A nanobody against a fungal EthD domain

The chemical problem at this site was to cover a helical surface where hydrophobic side chains and prolines lie beside acidic and polar groups. Burying nonpolar surface is generally favorable, but burying a polar group without a partner is costly. The target was an EthD domain-containing protein from Hypocreales, and the binder was a 116-residue nanobody. All structures and outcomes here were computed, so the verdicts reflect predicted interfaces and not measured affinities.

Target sequence: MATVMVLYPKTTGGLSFDMRYYVSNHMPLVVKIWGPLGLESWEVLSFDNNPDPRYYACSIFKFADTAQAEQSLAVPEASTLFEDVPNFTNITPTVILGKVTGSWSKA

Starting nanobody: EVQLVESGGGLVQAGGSLGLSCSASGLIFKYYLMGWYRQAPGKQREFVARINPFEYPTYADTVKGRFTISRDNAKNTVYLQMNSLKPEDTAVYYCSSVRASGEEYWGQGTLVTVSS

In silico complex, binder last:
Amino acid sequence: MATVMVLYPKTTGGLSFDMRYYVSNHMPLVVKIWGPLGLESWEVLSFDNNPDPRYYACSIFKFADTAQAEQSLAVPEASTLFEDVPNFTNITPTVILGKVTGSWSKA
Amino acid sequence: EVQLVESGGGLVQAGGSLGLSCSASGLIFKYYLMGWYRQAPGKQREFVARINPFEYPTYADTVKGRFTISRDNAKNTVYLQMNSLKPEDTAVYYCSSVRASGEEYWGQGTLVTVSS
């Protein structure tokens, strides 16, 4: 299992973030491009009820393994996702990839 | 007109280091997946490293831990820092660019020779 985290930091004045577009328009593009490459799930986090001083929003993408996540980040088609960012935010995202080395799930 | 121009190639002794750069013009650099490939005499061109618009790097197994790719979107430049060089790294190194639209461009290459 591998997790890609996309973080939108609060680093510029006059921040804007269109959460409706992000969930309803951007995420379908992610699924179109990364779905065939092993994307298993996505989640978008809003911090409206628990504001964080460092980040405006975060999305979490689960992949079967690190190789699929790395491939998804490296394919030329992923540039479509970067080109879409100005349509919902003026924030430059930070992308982090992690290998899952432990987990627990309630059955 | 789109141009990719590599520089920094040369002769270096094994164990040494060399930095390559690739300047891009005629394209909107921040939208492109940038990469380095290499071709040794008599061999097929092989992948070395690439870096996507999110600045996430990917490397061939043969160079992991020794080579570092980076990009400067303000200067329209991609870099390849090569450390712990081996004679097997001798090749012509090519800069590449590609985006989802199918646009793909190549530089003319820069020769790296690693002497034993």
């Amino acid at each position: 299992m591998a997790t890609v985290m996309v973080l939108y930091p609060k680093t510029t004045g006059g921040l804007s973030f269109d959460m409706r577009y992000y969930v309803s328009n951007h995420m379908p593009l992610v699924v179109k491009i990364w779905g065939p490459l092993g994307l298993e799930s996505w989640e978008v986090l809003s911090f409206d009820n628990n504001p964080d001083p460092r980040y405006y929003a975060c999305s979490i993408f689960k992949f079967a393994d690190t190789a699929q996540a790395e491939q998804s980040l490296a394919v030329p088609e992923a540039s479509t996702l970067f080109e879409d960012v100005p349509n919902f935010t003026n924030i430059t995202p930070t992308v982090i990839l992690g290998k899952v080395t432990g987990s627990w799930s309630k059955a | 007109e789109v141009q990719l121009v590599e520089s920094g190639g040369g002769l270096v002794q094994a164990g040494g280091s060399l930095g390559l750069s690739c300047s891009a013009s005629g394209l909107i650099f921040k939208y492109y997946l940038m990469g380095w490939y290499r071709q040794a005499p008599g061999k097929q061109r092989e992948f070395v490293a690439r870096i996507n618009p999110f600045e996430y790097p990917t490397y061939a197994d043969t160079v992991k831990g020794r080579f570092t790719i980076s990009r400067d979107n303000a200067k329209n430049t991609v870099y390849l820092q090569m450390n712990s060089l081996k004679p097997e790294d001798t090749a012509v190194y090519y800069c590449s660019s590609v985006r989802a639209s199918g646009e793909e461009y190549w530089g003319q290459g820069t020769l790296v020779t690693v002497s034993s």

Residues are numbered sequentially along each chain, without an antibody numbering scheme. Every mutation was in the nanobody, and each trial was compared with the parent sequence, the best design up to that point.

Trial 1 made L33K in CDR1, where leucine rested against target Pro76. The mutation was predicted to be damaging, and the variant could not be placed reliably. A charged amine was probably a poor partner for the nonpolar proline ring.

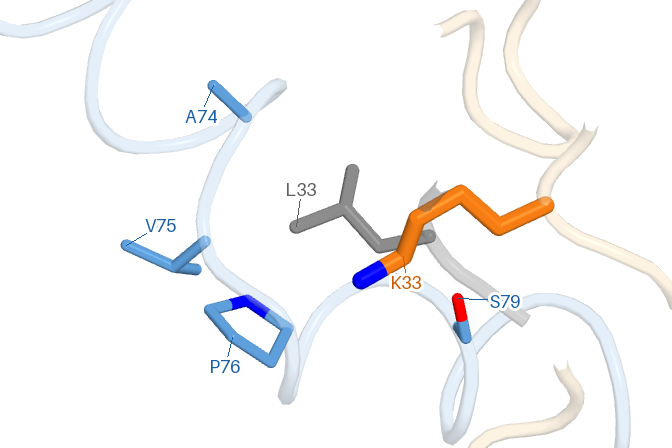
L33K near target Ala74, Pro76 and Ser79, with the old side chain gray, the new one orange and target residues blue. Each close-up shows one of several predicted models, with close polar atoms joined by dashes; some don't hold up in repeat predictions, and the text doesn't count them.

Trial 2 combined R50E in CDR2 with R99K in CDR3. Arg50 touched target Ala74, and Arg99 formed a salt bridge with target Glu83. The pair was expected to hurt badly, and no dependable complex emerged. Reversing a charge near an acidic surface was the more drastic change, but lysine could also have altered the salt bridge.

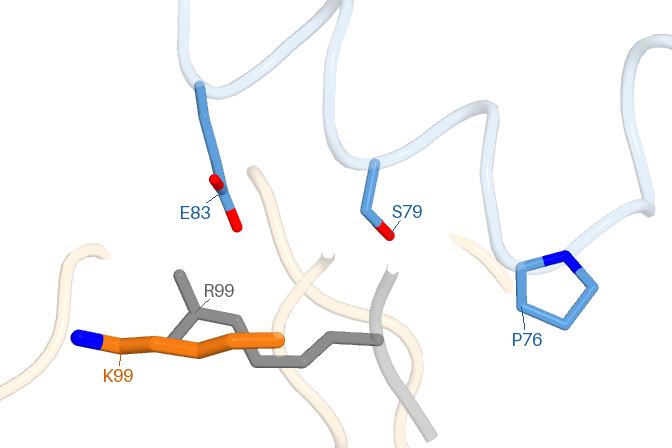
R99K beside target Pro76, Ser79 and Glu83.

Trial 3 introduced F54M and Y56R in CDR2. Phe54 lay against target Leu81, Phe82 and Val95, and Tyr56 against target Glu70, Leu73 and Leu97. A much weaker binder was expected, with no clear binding geometry. Replacing two rings with flexible chains, one charged, may have loosened the fit on this largely hydrophobic patch.

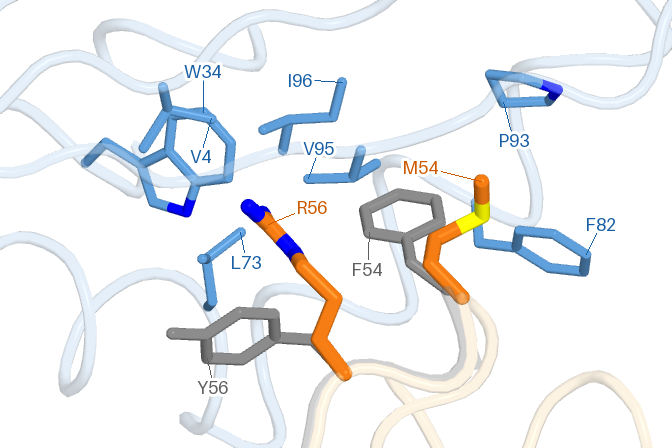
F54M and Y56R overlaid on the parent pose, near target Leu73, Phe82 and Val95.

Trial 4 paired Y31L in CDR1 with F54V. Tyr31 contacted target Phe82 and Glu83, while Phe54 covered target Leu81, Phe82 and Val95. This combination was predicted to be advantageous and became the parent sequence. The nanobody shifted, bringing Leu31 onto target Pro86 while Val54 kept target Phe82 and Val95. Binder Lys30 left target Phe82 to hydrogen-bond with target Thr92, and binder Tyr32 and Asn52 gained target Glu83 and Phe82, respectively. The smaller side chains may have allowed a better seating, though neither could be credited alone.

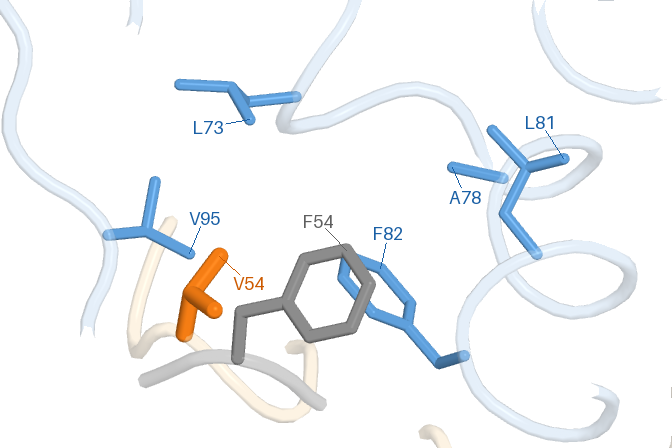
F54V among target Leu73, Leu81, Phe82 and Val95.

Trial 5 made I28T in CDR1 and V54F. Ile28 had no persistent target contact, and Val54 touched target Phe82 and Val95. The mutations were expected to hurt. Thr28 likewise made no lasting contact, and Phe54 added target Pro93, but binder Tyr56 lost target Glu70 and Ala74. The ring may have displaced that neighbor, or Ile28 may have supported its own loop.

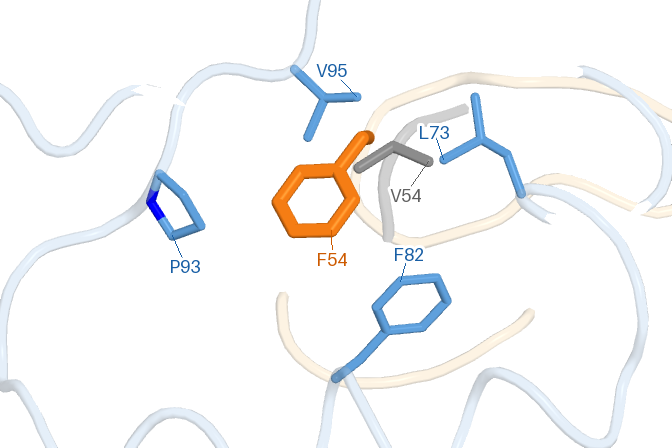
V54F with target Leu73, Phe82, Pro93 and Val95.

Trial 6 combined Y32F in CDR1 and P53T in CDR2, whose original residues met target Glu83 and Phe82, respectively. The prediction was severely damaging, and the pose became uncertain. Losing a hydroxyl near the acid, or the proline's restraint on the loop, could have been responsible.

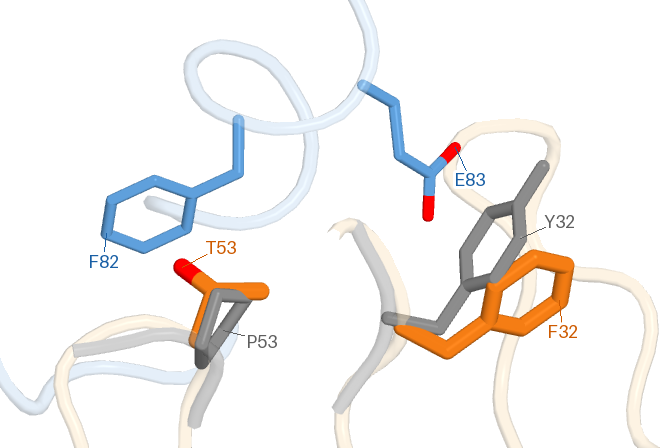
P53T and Y32F overlaid on the parent pose, beside target Phe82 and Glu83.

Trial 7 tested L33F with N52R. Leu33 sat on target Pro76, while Asn52 in CDR2 hydrogen-bonded to the backbone of target Leu73 and touched target Phe82. This variant was expected to be a far weaker binder and found no convincing placement. Both replacements were bulkier and plausibly crowded a close approach to the target.

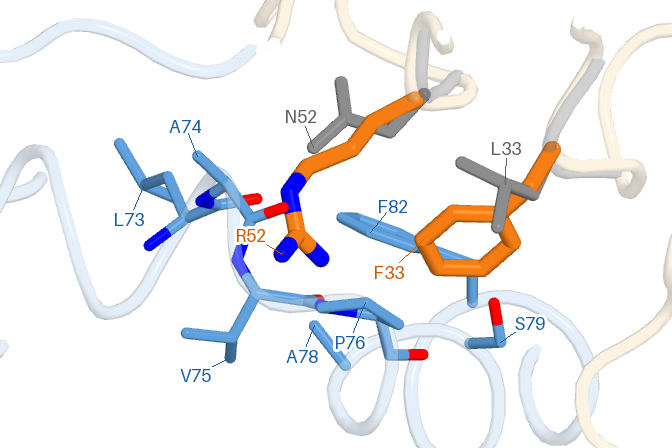
N52R and L33F overlaid on the parent pose, near target Leu73, Pro76 and Phe82.

Trial 8 made Y32M and L33Q, replacing the partners of target Glu83 and Pro76. Together they were predicted to be damaging. Met32 only grazed target Glu83, and Gln33 brushed target Ala74, Val75, Pro76 and Ser79. Flexible side chains apparently traded steady packing for glancing contact.

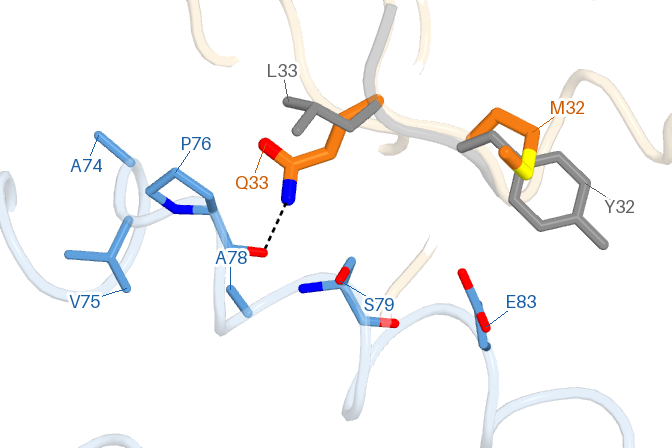
L33Q and Y32M near target Ala74, Pro76, Ser79 and Glu83.

Trial 9 made A100G in CDR3. In this parent sequence, alanine nestled against target Ser79 and Thr80, and its backbone hydrogen-bonded to target Glu83. Removing one methyl group was expected to hurt greatly, and the complex was poorly defined. Glycine probably both sacrificed packing and made the loop more mobile.

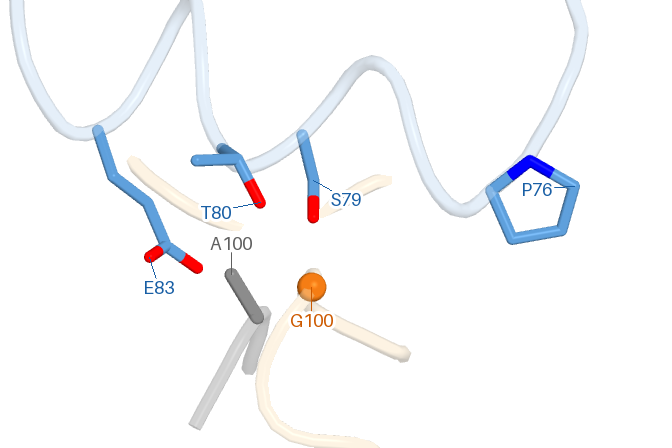
A100G beside target Pro76, Ser79, Thr80 and Glu83.

Trial 10 joined K30R and N52S. Lys30 hydrogen-bonded to target Thr92, and Asn52 to the backbone of target Leu73, while also touching target Phe82. The changes were predicted to be highly damaging, leaving no trustworthy pose. Both replacements could still form hydrogen bonds, so altered reach or geometry was a plausible cause.

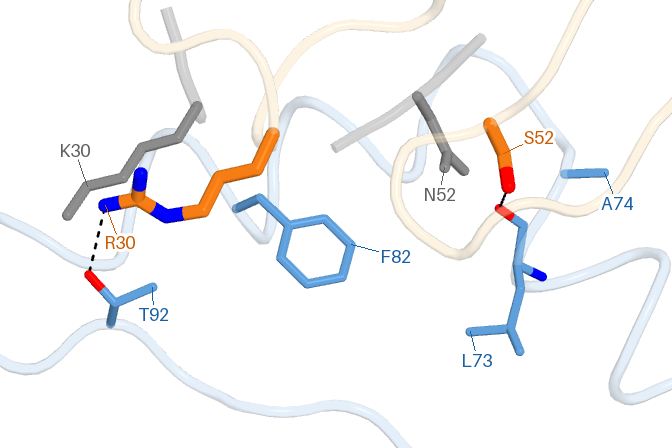
N52S and K30R with target Leu73, Phe82 and Thr92.

Trial 11 introduced V54W and Y56F. Val54 contacted target Phe82 and Val95, and Tyr56 contacted target Glu70, Leu73 and Ala74. A stronger binder was expected, and both mutations entered the parent sequence. Trp54 kept valine's partners and added target Trp34 and Leu73, while Phe56 exchanged target Glu70 for Val95. The two rings probably covered the hydrophobic patch more completely. Size at position 54 was not a sufficient explanation, since phenylalanine had fared worse than valine, each time alongside another mutation.

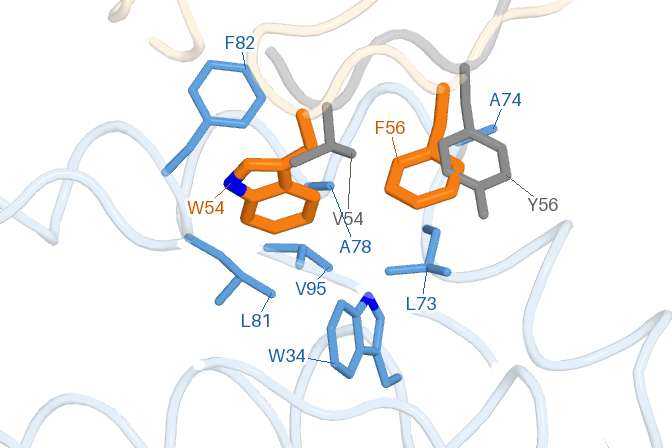
V54W and Y56F against target Trp34, Leu73, Phe82 and Val95.

Trial 12 made L31F alone, where leucine touched target Pro86. It was expected to help and was carried forward. Phe31 spanned target Val85, Pro86 and Asn90, and binder Lys30 moved its hydrogen bond from target Thr92 to the backbone of target Asn90. The broader nonpolar face likely suited the junction between helix and loop.

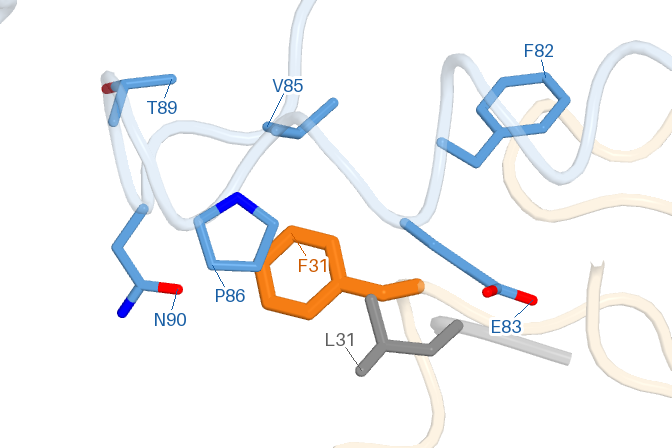
L31F near target Val85, Pro86 and Asn90.

Trial 13 combined R50V and F56V. Arg50 now leaned on target Pro76, and Phe56 on target Leu73, Ala74 and Val95. The variant was expected to bind much more weakly, and its position could not be established. Two short valines may have failed to reach these surfaces.

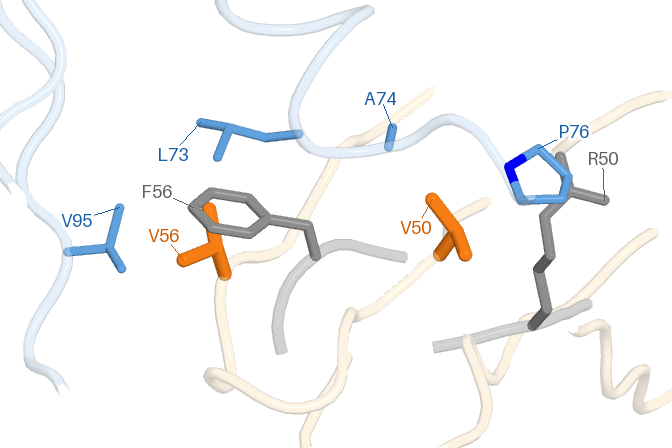
F56V and R50V with target Leu73, Ala74, Pro76 and Val95.

Trial 14 tested R50V by itself, again replacing the arginine on target Pro76. It was predicted to be very damaging. Val50 scarcely reached target Ala74, and the nanobody shifted. Some new contacts formed, but binder Lys30, Phe31 and Tyr32 lost target Asn90, Val85 and Glu83, respectively. Arginine's long side chain seemed to hold the orientation. Its removal was enough for a large setback, leaving the effect of F56V unresolved.

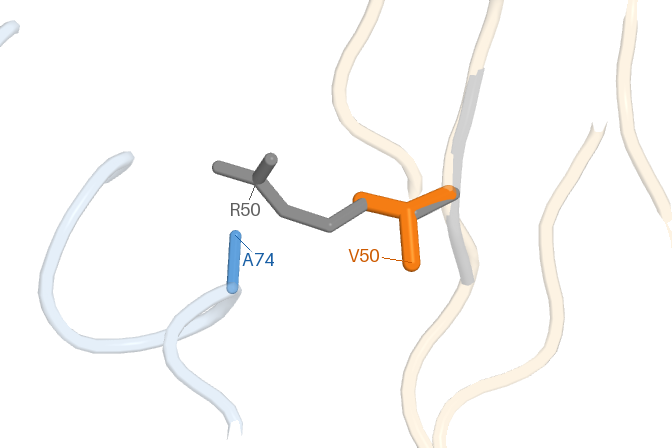
R50V near target Ala74, with the old binder overlaid on the new pose.

Trial 15 made A100G in the current parent sequence, where alanine still met target Ser79, Thr80 and Glu83. Here the mutation was expected to hurt considerably. Gly100 made backbone hydrogen bonds to target Pro76 and Ser79, and binder Arg99 regained its salt bridge with target Glu83, but binder Lys30 lost its bond to target Asn90. The contacts did not readily explain so large a loss, though missing methyl packing and a looser loop remained plausible.

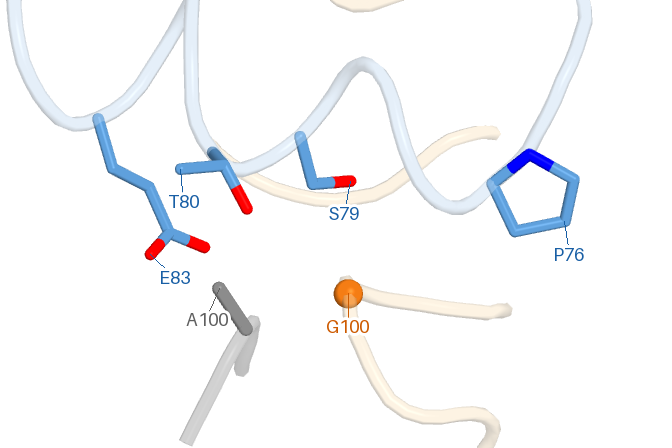
A100G near target Pro76, Ser79, Thr80 and Glu83.

Trial 16 paired F31Y with P53I. Phe31 covered target Val85, Pro86 and Asn90, and Pro53 touched target Phe82. A far weaker binder was expected, and no reliable arrangement was found. The added hydroxyl may have fitted poorly, but the loss of proline, shared with trial 6, was another candidate.

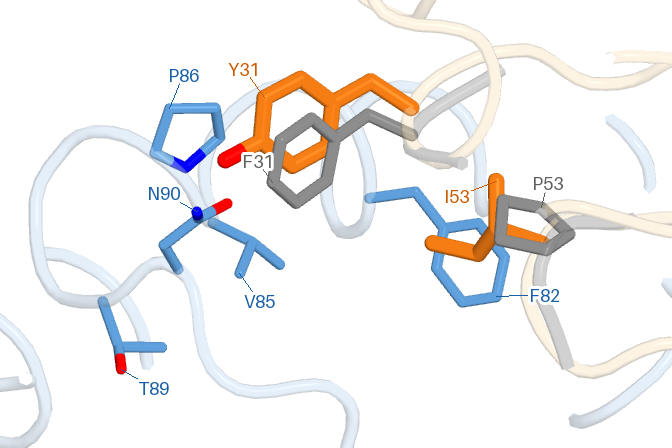
F31Y and P53I overlaid on the parent pose, near target Phe82, Val85, Pro86 and Asn90.

The best design came from trial 12 and differed from the start by Y31F, F54W and Y56F. It was expected to be a much stronger binder than the starting nanobody, although confidence in its modelled interface was only moderate.

Final nanobody: EVQLVESGGGLVQAGGSLGLSCSASGLIFKFYLMGWYRQAPGKQREFVARINPWEFPTYADTVKGRFTISRDNAKNTVYLQMNSLKPEDTAVYYCSSVRASGEEYWGQGTLVTVSS

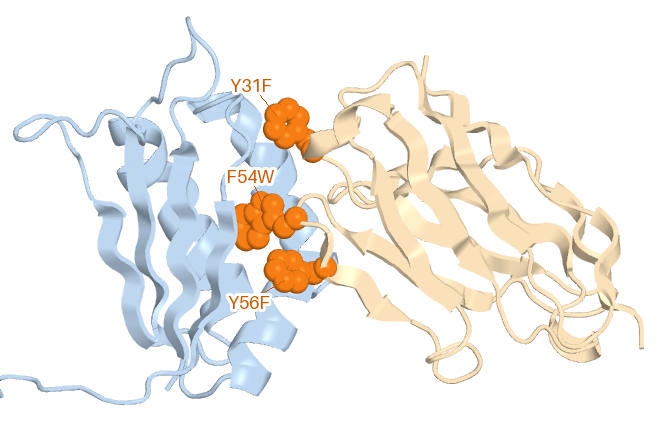
The final complex, with the target pale blue, the binder pale orange and side chains that differ from the start as orange spheres.

For this target, the predictions favored aromatic cover over two nonpolar patches. Binder Trp54 and Phe56 together covered the patch around target Trp34, Leu73, Phe82 and Val95, and binder Phe31 covered target Val85 and Pro86. They also favored keeping compact, nonpolar Leu33 and long Arg50 against target Pro76, and the methyl of binder Ala100 against target Ser79 and Thr80. Single mutations argued against lysine at 33, valine at 50 and glycine at 100. Paired mutations gave less certain support for keeping binder Lys30 and Asn52 as hydrogen-bond partners for target Asn90 and Leu73, rigid Pro53 on target Phe82, and Tyr32 and Arg99 beside target Glu83. Extra polar contacts were no assurance of a better prediction when close packing was given up.